A binder at this site had to satisfy two kinds of chemistry at once: exposed methionines and aromatic rings that needed covering, and charged side chains and backbone groups around them that needed polar partners. The target was a DUF3658 domain-containing protein from Pseudomonadota, possibly just one domain of it, and the binder was an 84-residue minibinder.

Target sequence: MDEDELPDPDPTPEQMRAFQALSPADIAEMDRRLLSHASTRFRKVAYVVGMSMMEKDDRFKGIFDIFFARRVAELVKAGRLESQGDLRRMRYSEVRLPEK

Starting binder: SWRLNPNYDKDKLRAAVNEAARRLREEYPGYPQAELDSITPKNADFDFDQVEVNGVPTLEITVEAELGSDVVESKTQVPISELQ

The predicted pose of the binder on its target:
């Protein structure tokens, strides 16, 4: 019960090192994948993250879901996604592409 | 704490998600076939939770879909050992 009320856990130092080794092109590809799985209807952040991680390549091997979730928050901050719910909790937040 | 580990076998994970969607369709057989056929990983919503079932580390996949005016869900549990 109490676990469902807490933010998603922060990355460990080892997980952070893997993410920090990514290039700017890798970050752009993470964002592209996340946007490609969103639509104009609200979808769970966990869904968009999961679909991005399940793409058929090894580009983001070792990159945990929290990093994709953090990119979602950046995309919302940038106005490229709209959100509802608590973005610190990917099972309890949703995003959609902005309507025209 | 981590719901989706990047080191899981992606083919096995995709198969598990497909199976979860299939189980949802079986749990709600009284709907028009066209609506049931629209329940796919692409068109449904889902999430993941890591749980312990009888001492076994397990991935719980929740699939949620709309069938007519209803919102339905199903949970499928897969031992994490099967995803490696």
């Amino acid at each position: 019960m109490d676990e469902d009320e807490l933010p998603d856990p922060d990355p460990t130092p080892e997980q952070m090192r893997a993410f920090q080794a990514l290039s700017p092109a890798d970050i752009a590809e993470m964002d592209r994948r996340l946007l490609s799985h969103a639509s104009t209807r609200f979808r769970k952040v966990a869904y968009v993250v999961g679909m991005s991680m399940m793409e058929k390549d090894d580009r983001f091997k070792g990159i945990f879901d929290i990093f994709f979730a953090r990119r979602v928050a950046e995309l919302v901050k940038a106005g490229r996604l709209e959100s509802q719910g608590d973005l610190r909790r990917m099972r309890y937040s949703e995003v959609r592409l902005p309507e025209k | 704490s981590w719901r989706l580990n990047p080191n899981y076998d992606k083919d096995k994970l995709r198969a598990a998600v497909n199976e979860a969607a299939r189980r949802l369709r079986e749990e709600y057989p009284g709907y028009p076939q066209a609506e049931l056929d629209s329940i796919t990983p692409k068109n449904a919503d889902f999430d993941f939770d890591q749980v312990e079932v009888n001492g076994v580390p397990t991935l719980e996949i929740t699939v949620e879909a709309e069938l007519g005016s209803d919102v339905v869900e199903s949970k499928t549990q897969v031992p994490i050992s099967e995803l490696q």

All structures and affinity changes here were computed from modelled interfaces, and none was measured. The starting design met the target with its N-terminal loop, its first helix, and a loop running into its first strand. Every swap was made in the binder, and each mutant was built on and compared with the current lead, initially the starting design.

## Mutant 1: P6I+D45E

Binder Pro6, in the N-terminal loop, rested against target Met53, Gly62, Ile63 and Phe64. Binder Asp45, in the first strand, lay along target Lys44 and hydrogen-bonded to its backbone. The pair of swaps was expected to reduce affinity sharply. No reliable bound structure emerged. Losing proline's rigid ring or lengthening the acid could each have upset the fit.

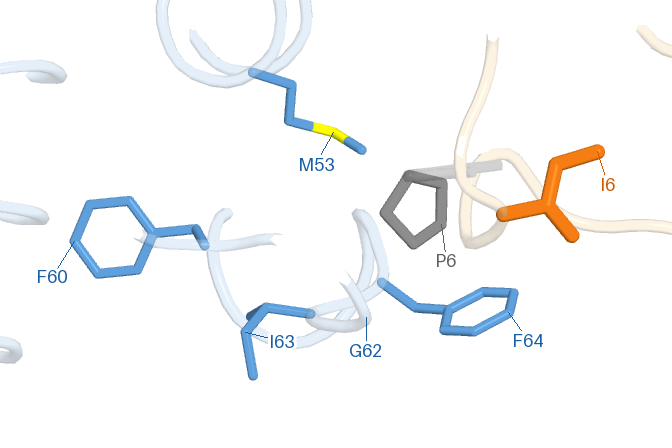
P6I laid onto the earlier pose near target Met53, Ile63 and Phe64, with the old side chain gray, the new one orange and target residues blue. Here and below, any dashes link polar atoms that lie close in one sampled model; the text goes by what most predictions agree on, which may be fewer bonds.

## Mutant 2: R3I+D47E

Binder Arg3 formed a salt bridge with target Asp8, hydrogen-bonded to Asp65 through backbone and leaned on Met90 and Arg91. Binder Asp47, in the first strand, paired with target Lys44 and Arg91. A large drop in affinity was predicted, and the binder could not be placed with confidence. Isoleucine cannot form a salt bridge, and glutamate may have held its charge too far out.

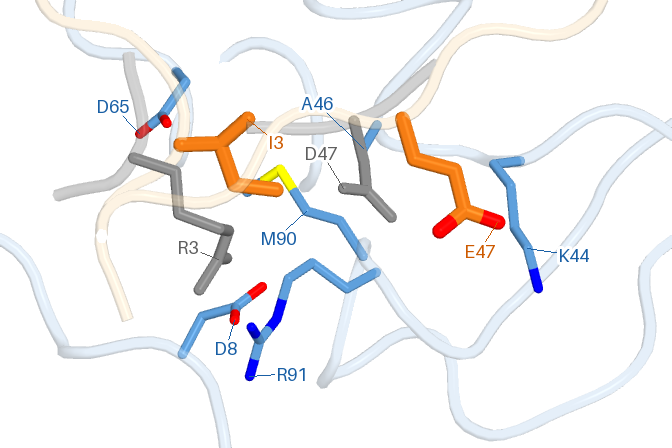
R3I and D47E with target Asp8, Lys44, Asp65 and Arg91.

## Mutant 3: L4R+D45E

Binder Leu4 nestled against target Gly50, Met53 and Asp65, with a backbone hydrogen bond to the last, while binder Asp45 held target Lys44. These swaps were expected to reduce affinity greatly. The docking became uncertain. Arginine probably suited the partly nonpolar niche poorly, although D45E, shared with mutant 1, could also have been responsible.

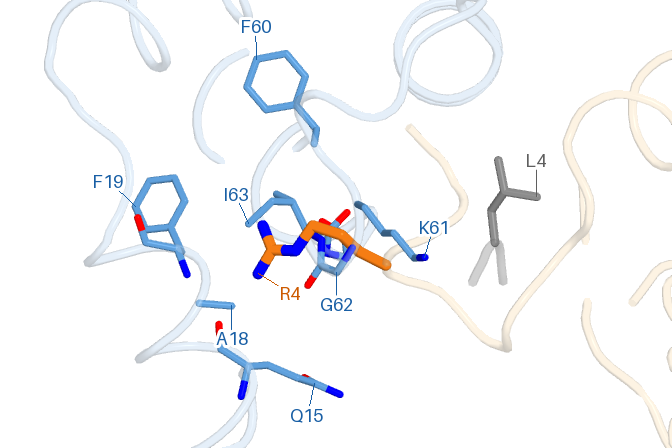
L4R laid onto the earlier pose near target Phe60, Ile63 and Phe64.

## Mutant 4: R3W+N5L+F48Y

Binder Arg3 paired with target Asp8, binder Asn5 lay against target Phe64, and binder Phe48 only grazed target Ala46, Gly50 and Arg91. Predicted affinity fell steeply, with no trustworthy pose to inspect. As in mutant 2, the charge at position 3 was gone, but the other swaps could not be cleared.

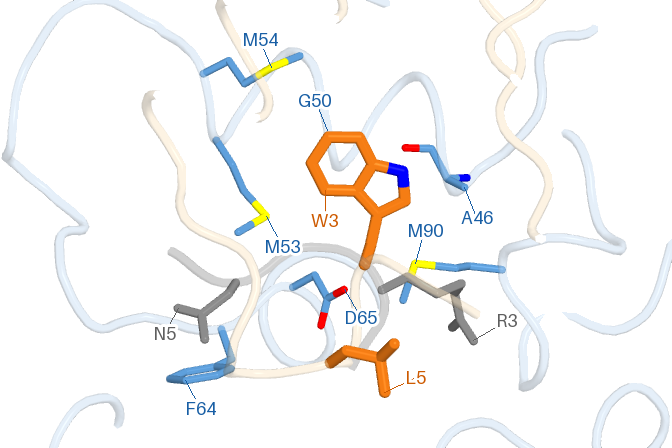
R3W and N5L with target Met53, Phe64, Asp65 and Met90.

## Mutant 5: K42E+D49R

Binder Lys42, in the loop before the first strand, made a backbone hydrogen bond to target Tyr47. Binder Asp49, in that strand, formed a salt bridge with target Arg91. Reversing both charges was expected to enhance affinity, and this mutant became the current lead.

Binder Glu42 only brushed target Arg43 and Tyr47, binder Arg49 lay against target Arg91 despite their like charges, and binder Leu4 lost touch with target Gly50. These contacts did not explain the gain. Longer-range electrostatics may have helped, since Glu42 was near a basic stretch of the target and Arg49 near its acidic N-terminus.

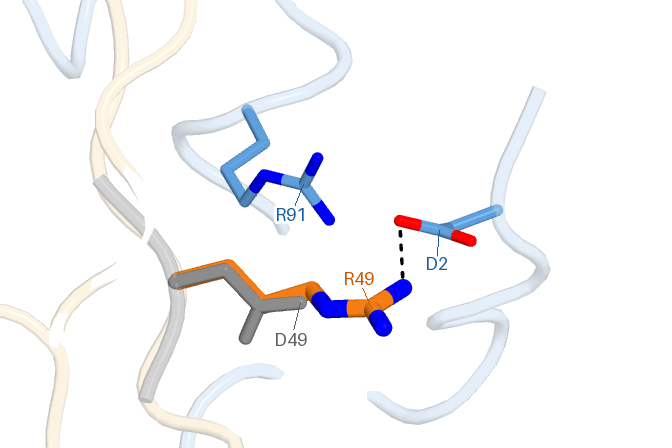
D49R with target Asp2 and Arg91.

## Mutant 6: N5D+D47F+E64D

Binder Asn5 touched target Phe64, and binder Asp47 bridged target Lys44 and Arg91. Binder Glu64, in the second strand, scarcely reached target Lys44. The combination was expected to reduce affinity severely. No dependable complex was obtained. Replacing the acid between two positive groups with a phenyl ring was a plausible cause, though it was not tested alone.

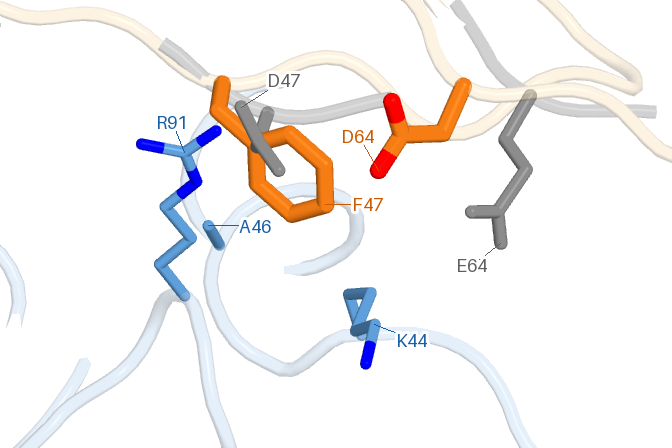
D47F and E64D with target Lys44, Ala46 and Arg91.

## Mutant 7: D45M

Binder Asp45 lay against target Arg43 and Lys44 and hydrogen-bonded to the Lys44 backbone, with target Glu94 close by. This single swap was expected to reduce affinity drastically, and the binder no longer settled into a credible position. Methionine lacks the carboxylate that could accept a backbone hydrogen bond. Since both mutants carrying glutamate here had also fared badly, aspartate's short reach may have mattered as well.

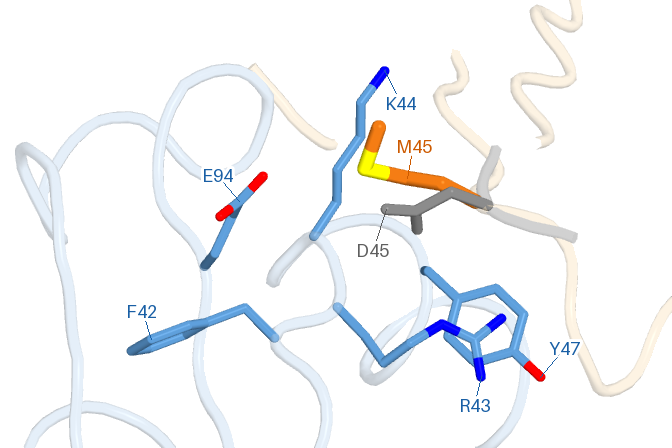
D45M laid onto the earlier pose near target Arg43, Lys44 and Glu94.

## Mutant 8: R49E+S81E

Binder Arg49 rested on target Arg91, whereas binder Ser81, in a loop near the C-terminus, had no lasting target contact. The swaps were expected to reduce affinity. Glu81 stayed off the interface. Glu49 restored a salt bridge to target Arg91 but also approached target Glu3 and Asp4, so repulsion from the acidic N-terminus may have outweighed the new pairing.

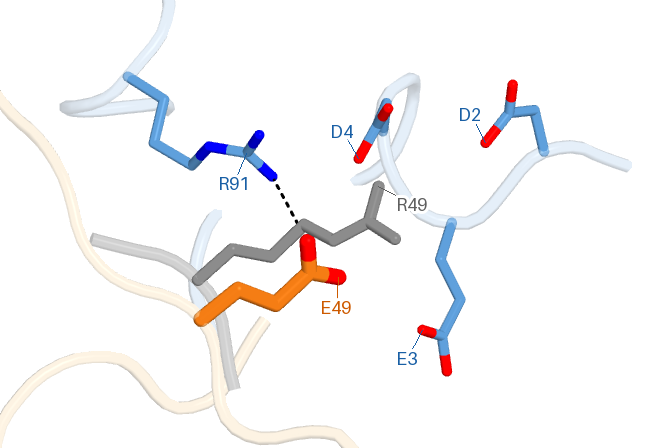
R49E with target Asp2, Glu3, Asp4 and Arg91.

## Mutant 9: E42P+K75L

Binder Glu42 skimmed target Arg43 and Tyr47, and binder Lys75, in the third strand, sat near the like charge of target Arg91. Computed affinity declined. Pro42 made a backbone hydrogen bond to target Arg43, and Leu75 made no stable contact. Both changes looked harmless, so the cost may have lain in stiffening the loop or removing its acid.

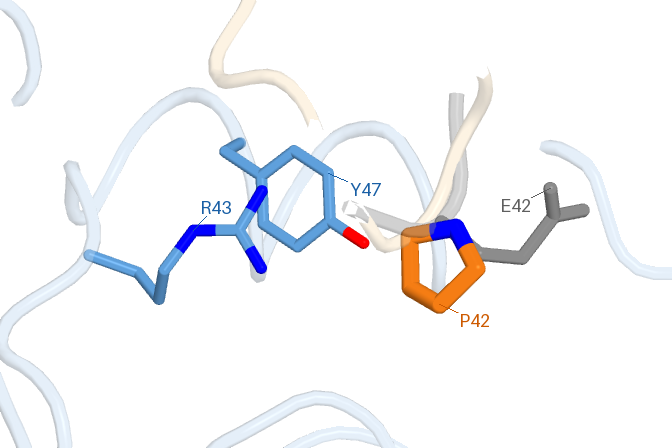
E42P with target Arg43 and Tyr47.

## Mutant 10: W2F+P41M+S74T

Binder Trp2 lay on target Gln15 and Phe64, and binder Pro41 made a backbone hydrogen bond to target Tyr47. Binder Ser74, in the third strand, was off the interface. Together the swaps were expected to enhance affinity, making this the current lead.

Binder Phe2 occupied a different spot, against target Ala46, Asp65, Met90 and Arg91. Binder Met41 kept the hydrogen bond and reached target Met51 and Met54, while Thr74 touched nothing consistently. Better burial of nonpolar surface was the likely benefit, though no single swap could be credited.

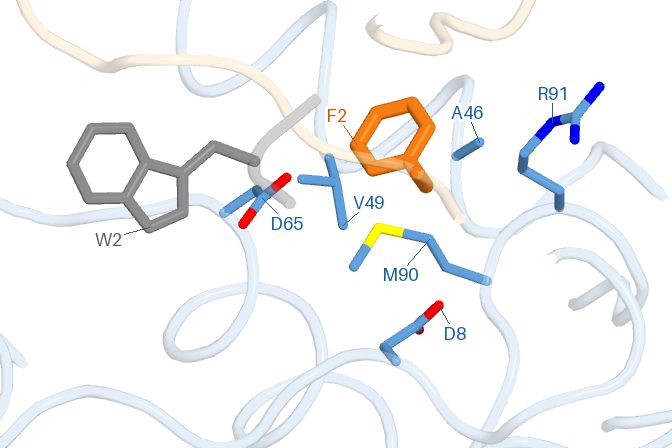
W2F, with the old binder laid onto the new pose, near target Ala46, Asp65, Met90 and Arg91.

## Mutant 11: Q50R

Binder Gln50, in the first strand, had no persistent contact with the target. Arginine there was expected to enhance affinity and was carried forward in the current lead. It made no lasting contact either. Elsewhere, binder Arg14 regained a hydrogen bond to the backbone of target Met54 and came to lie against Lys56, despite the like charge. Any benefit was presumably indirect, perhaps from added positive charge facing an acidic protein.

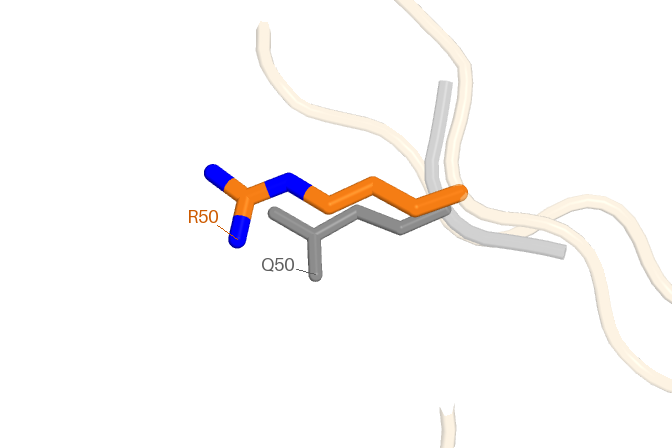
Q50R, with no target residue close enough to be drawn.

## Mutant 12: F2H+K10S+K75W

Binder Phe2 sat among target Ala46, Val49, Asp65, Met90 and Arg91. Binder Lys10, in the first helix, touched target Met54 and hydrogen-bonded to the backbones of Met53, Glu55 and Asp57. Binder Lys75 was near target Arg91. The mutant was expected to reduce affinity greatly.

His2 touched only target Pro9, Ser10 kept only target Met54, and Trp75 made no lasting contact. Binder Arg3 and Pro6 also slipped off target Pro9 and Met53, respectively. Serine was probably too short to replace lysine's amine at the end of the target helix, and the vacated phenylalanine site may have added to the loss.

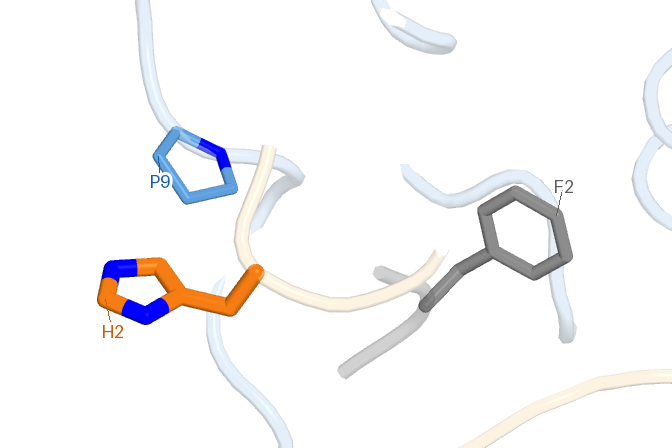
F2H, with the old binder laid onto the new pose, near target Pro9.

## Mutant 13: L24K+R49L

Binder Leu24, in the first helix, was away from the target. Binder Arg49 by now formed a salt bridge with target Asp4 while resting on Arg91. Weaker binding was predicted. Lys24 made no contact, and Leu49 kept target Arg91 but lost the bridge. Binder Arg3 moved from target Pro9 to Gln15 and Asp65, and binder Ser1 met target Pro9. As in mutant 8, position 49 seemed better served by a positive charge.

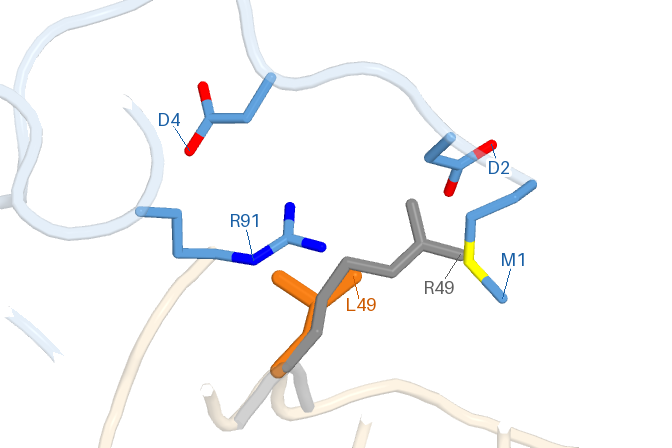
R49L with target Asp2, Asp4 and Arg91.

## Mutant 14: F2H+A44V+F46I

Binder Phe2 filled its site by target Val49 and Met90, and binder Ala44 made a backbone hydrogen bond to target Arg43. Binder Phe46, in the first strand, covered target Tyr47, Met51 and Met54. These swaps were expected to reduce affinity.

His2 shifted to target Pro9, Phe64 and Ile66, with a hydrogen bond to Gln15, and Val44 kept its backbone bond. Ile46 touched and backbone-bonded to target Tyr47 but missed both methionines. Binder Arg3 traded target Pro9 for Asp8, and binder Arg14 lost its hydrogen bond to target Met54. Thinner nonpolar coverage was a likely cause.

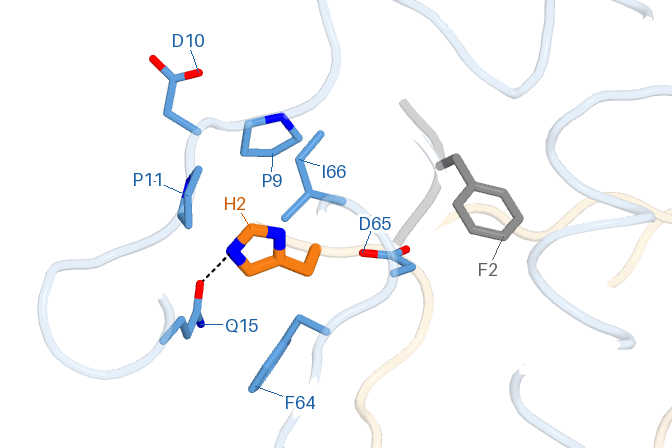
F2H, with the old binder laid onto the new pose, near target Pro9, Gln15, Phe64 and Ile66.

## Mutant 15: L4H+P6K

Binder Leu4 touched target Met53 and Asp65, and binder Pro6 fitted against target Met53, Gly62, Ile63 and Phe64. A steep fall in affinity was predicted, with no convincing bound arrangement. Both swaps put polar groups against a largely nonpolar surface, which probably preferred the original compact hydrocarbons.

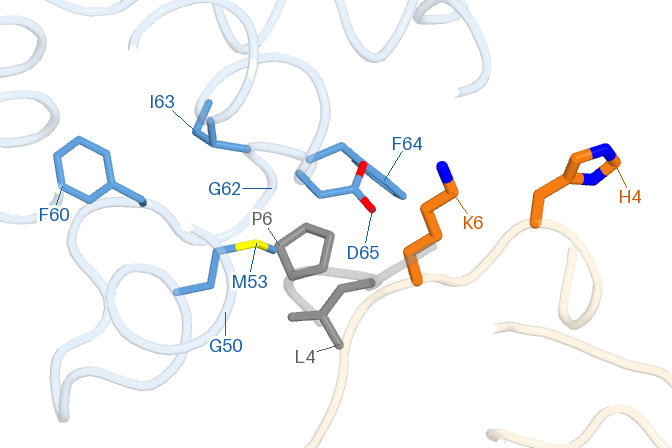
P6K and L4H laid onto the earlier pose near target Met53, Ile63, Phe64 and Asp65.

## Mutant 16: F2L+E42Q+F46W

Binder Phe2 lay by target Val49 and Met90, binder Glu42 made a backbone hydrogen bond to target Tyr47, and binder Phe46 covered target Tyr47, Met51 and Met54. Affinity was expected to stay about the same, so the current lead was kept.

Leu2 moved to target Phe64, and Gln42 added a backbone bond to target Arg43. Trp46 kept the old ring's partners, reached target Gly50 and backbone-bonded to Tyr47. Binder Val17 lost target Met54, and binder Met41 lost its bond to target Tyr47. Gains and losses may simply have cancelled.

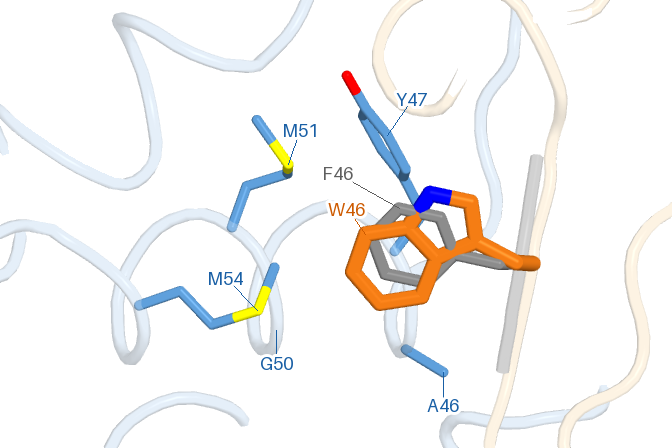
F46W with target Tyr47, Gly50, Met51 and Met54.

## Mutant 17: S1G+N7G+K10N

Binder Ser1 lightly brushed the target's N-terminal stretch, and binder Asn7 grazed target Lys61 and Gly62. Binder Lys10 bonded to the backbones of target Met53, Glu55 and Asp57. The mutant was expected to reduce affinity substantially.

The glycines made little or no contact. Asn10 still bonded to target Met53 and Glu55 but lost Asp57 and Met54, and binder Pro6 left target Met53. A shorter, neutral residue again seemed a poor substitute for lysine, and the glycines may have loosened the loop.

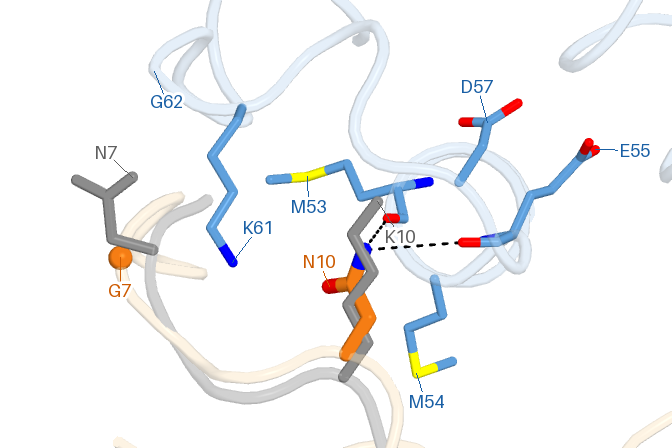
K10N and N7G with target Met53, Glu55, Asp57 and Lys61.

## Mutant 18: S1A+D45N+D47Y

Binder Ser1 was only marginally in contact. Binder Asp45 paired with target Arg43 and bonded to the Lys44 backbone, while binder Asp47 paired with target Lys44 and Arg91. Predicted affinity dropped heavily, and no pose could be trusted. Neutralizing both acids probably left this basic patch without its partners.

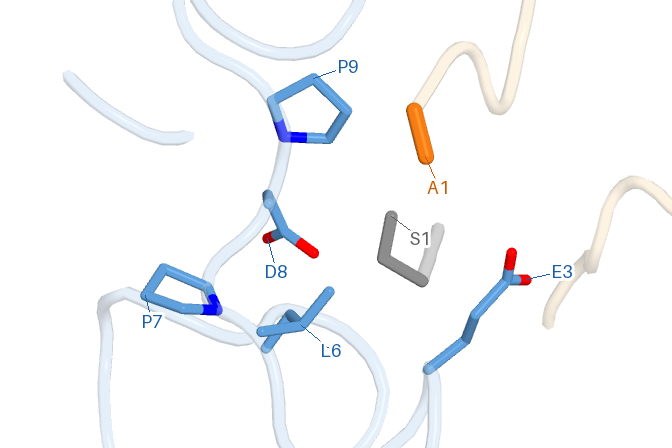
S1A laid onto the earlier pose near target Glu3, Pro7, Asp8 and Pro9.

## Mutant 19: E42N

Binder Glu42 made a backbone hydrogen bond to target Tyr47. Asparagine was expected to reduce affinity. It kept that bond, and binder Arg3 gained a backbone bond to target Asp65, so the contacts did not account for the decline. Lost charge or length may have mattered, although neutral glutamine had been tolerated alongside other swaps in mutant 16.

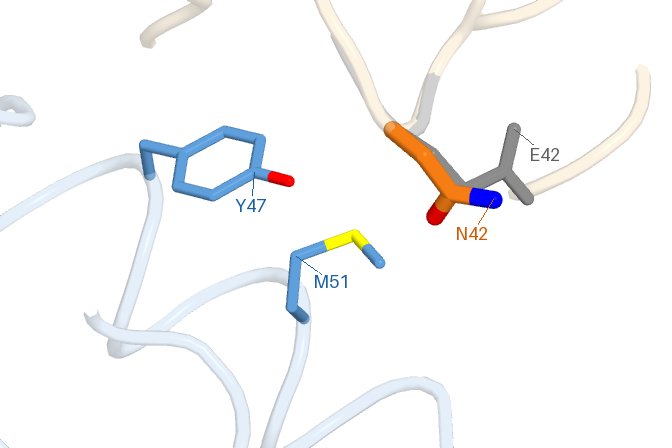
E42N with target Tyr47 and Met51.

## What the predictions favored

The best design overall was mutant 11, carrying W2F+P41M+K42E+D49R+Q50R+S74T. Its interface was modelled with confidence, and it was expected to enhance affinity greatly over the start.

Final binder: SFRLNPNYDKDKLRAAVNEAARRLREEYPGYPQAELDSITMENADFDFRRVEVNGVPTLEITVEAELGSDVVETKTQVPISELQ

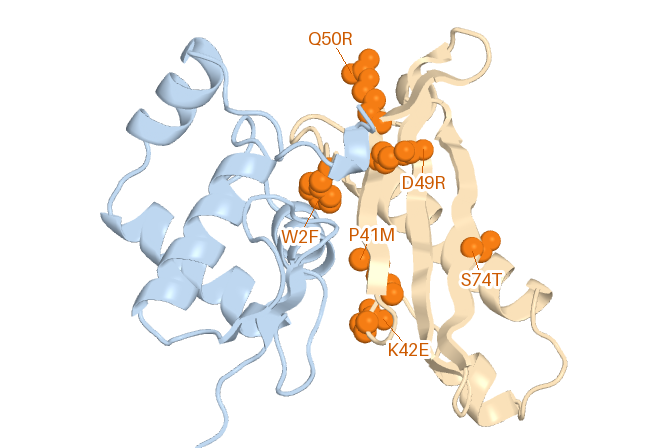
The whole final complex, with the target pale blue, the binder pale orange and the side chains that differ from the start as orange spheres.

The predictions favored a charge pattern matched to the target: short acids at binder positions 45 and 47 for target Arg43, Lys44 and Arg91, and arginine at 49 within reach of target Asp4. They favored a long, positive lysine at binder position 10 for the target backbone from Met53 to Asp57. Glutamate at 42 and arginine at 50 were also preferred, for less clear reasons.

On the nonpolar side, they favored binder Phe2 by target Val49 and Met90, and binder Leu4 and Pro6 against target Met53. Binder Met41 and a large aromatic at 46 covered target Met51 and Met54, with binder Leu13, Arg14 and Val17 also closing over target Met54. Backbone hydrogen bonds from binder positions 41 to 44 held the adjoining target loop and Tyr47.

The changes to avoid were replacing either aspartate, shortening Lys10, putting polar residues at 2, 4 or 6, making Arg3 hydrophobic, and making position 49 acidic or nonpolar. Most of these were seen only in combination, so the evidence for keeping an individual residue was firmest for Asp45.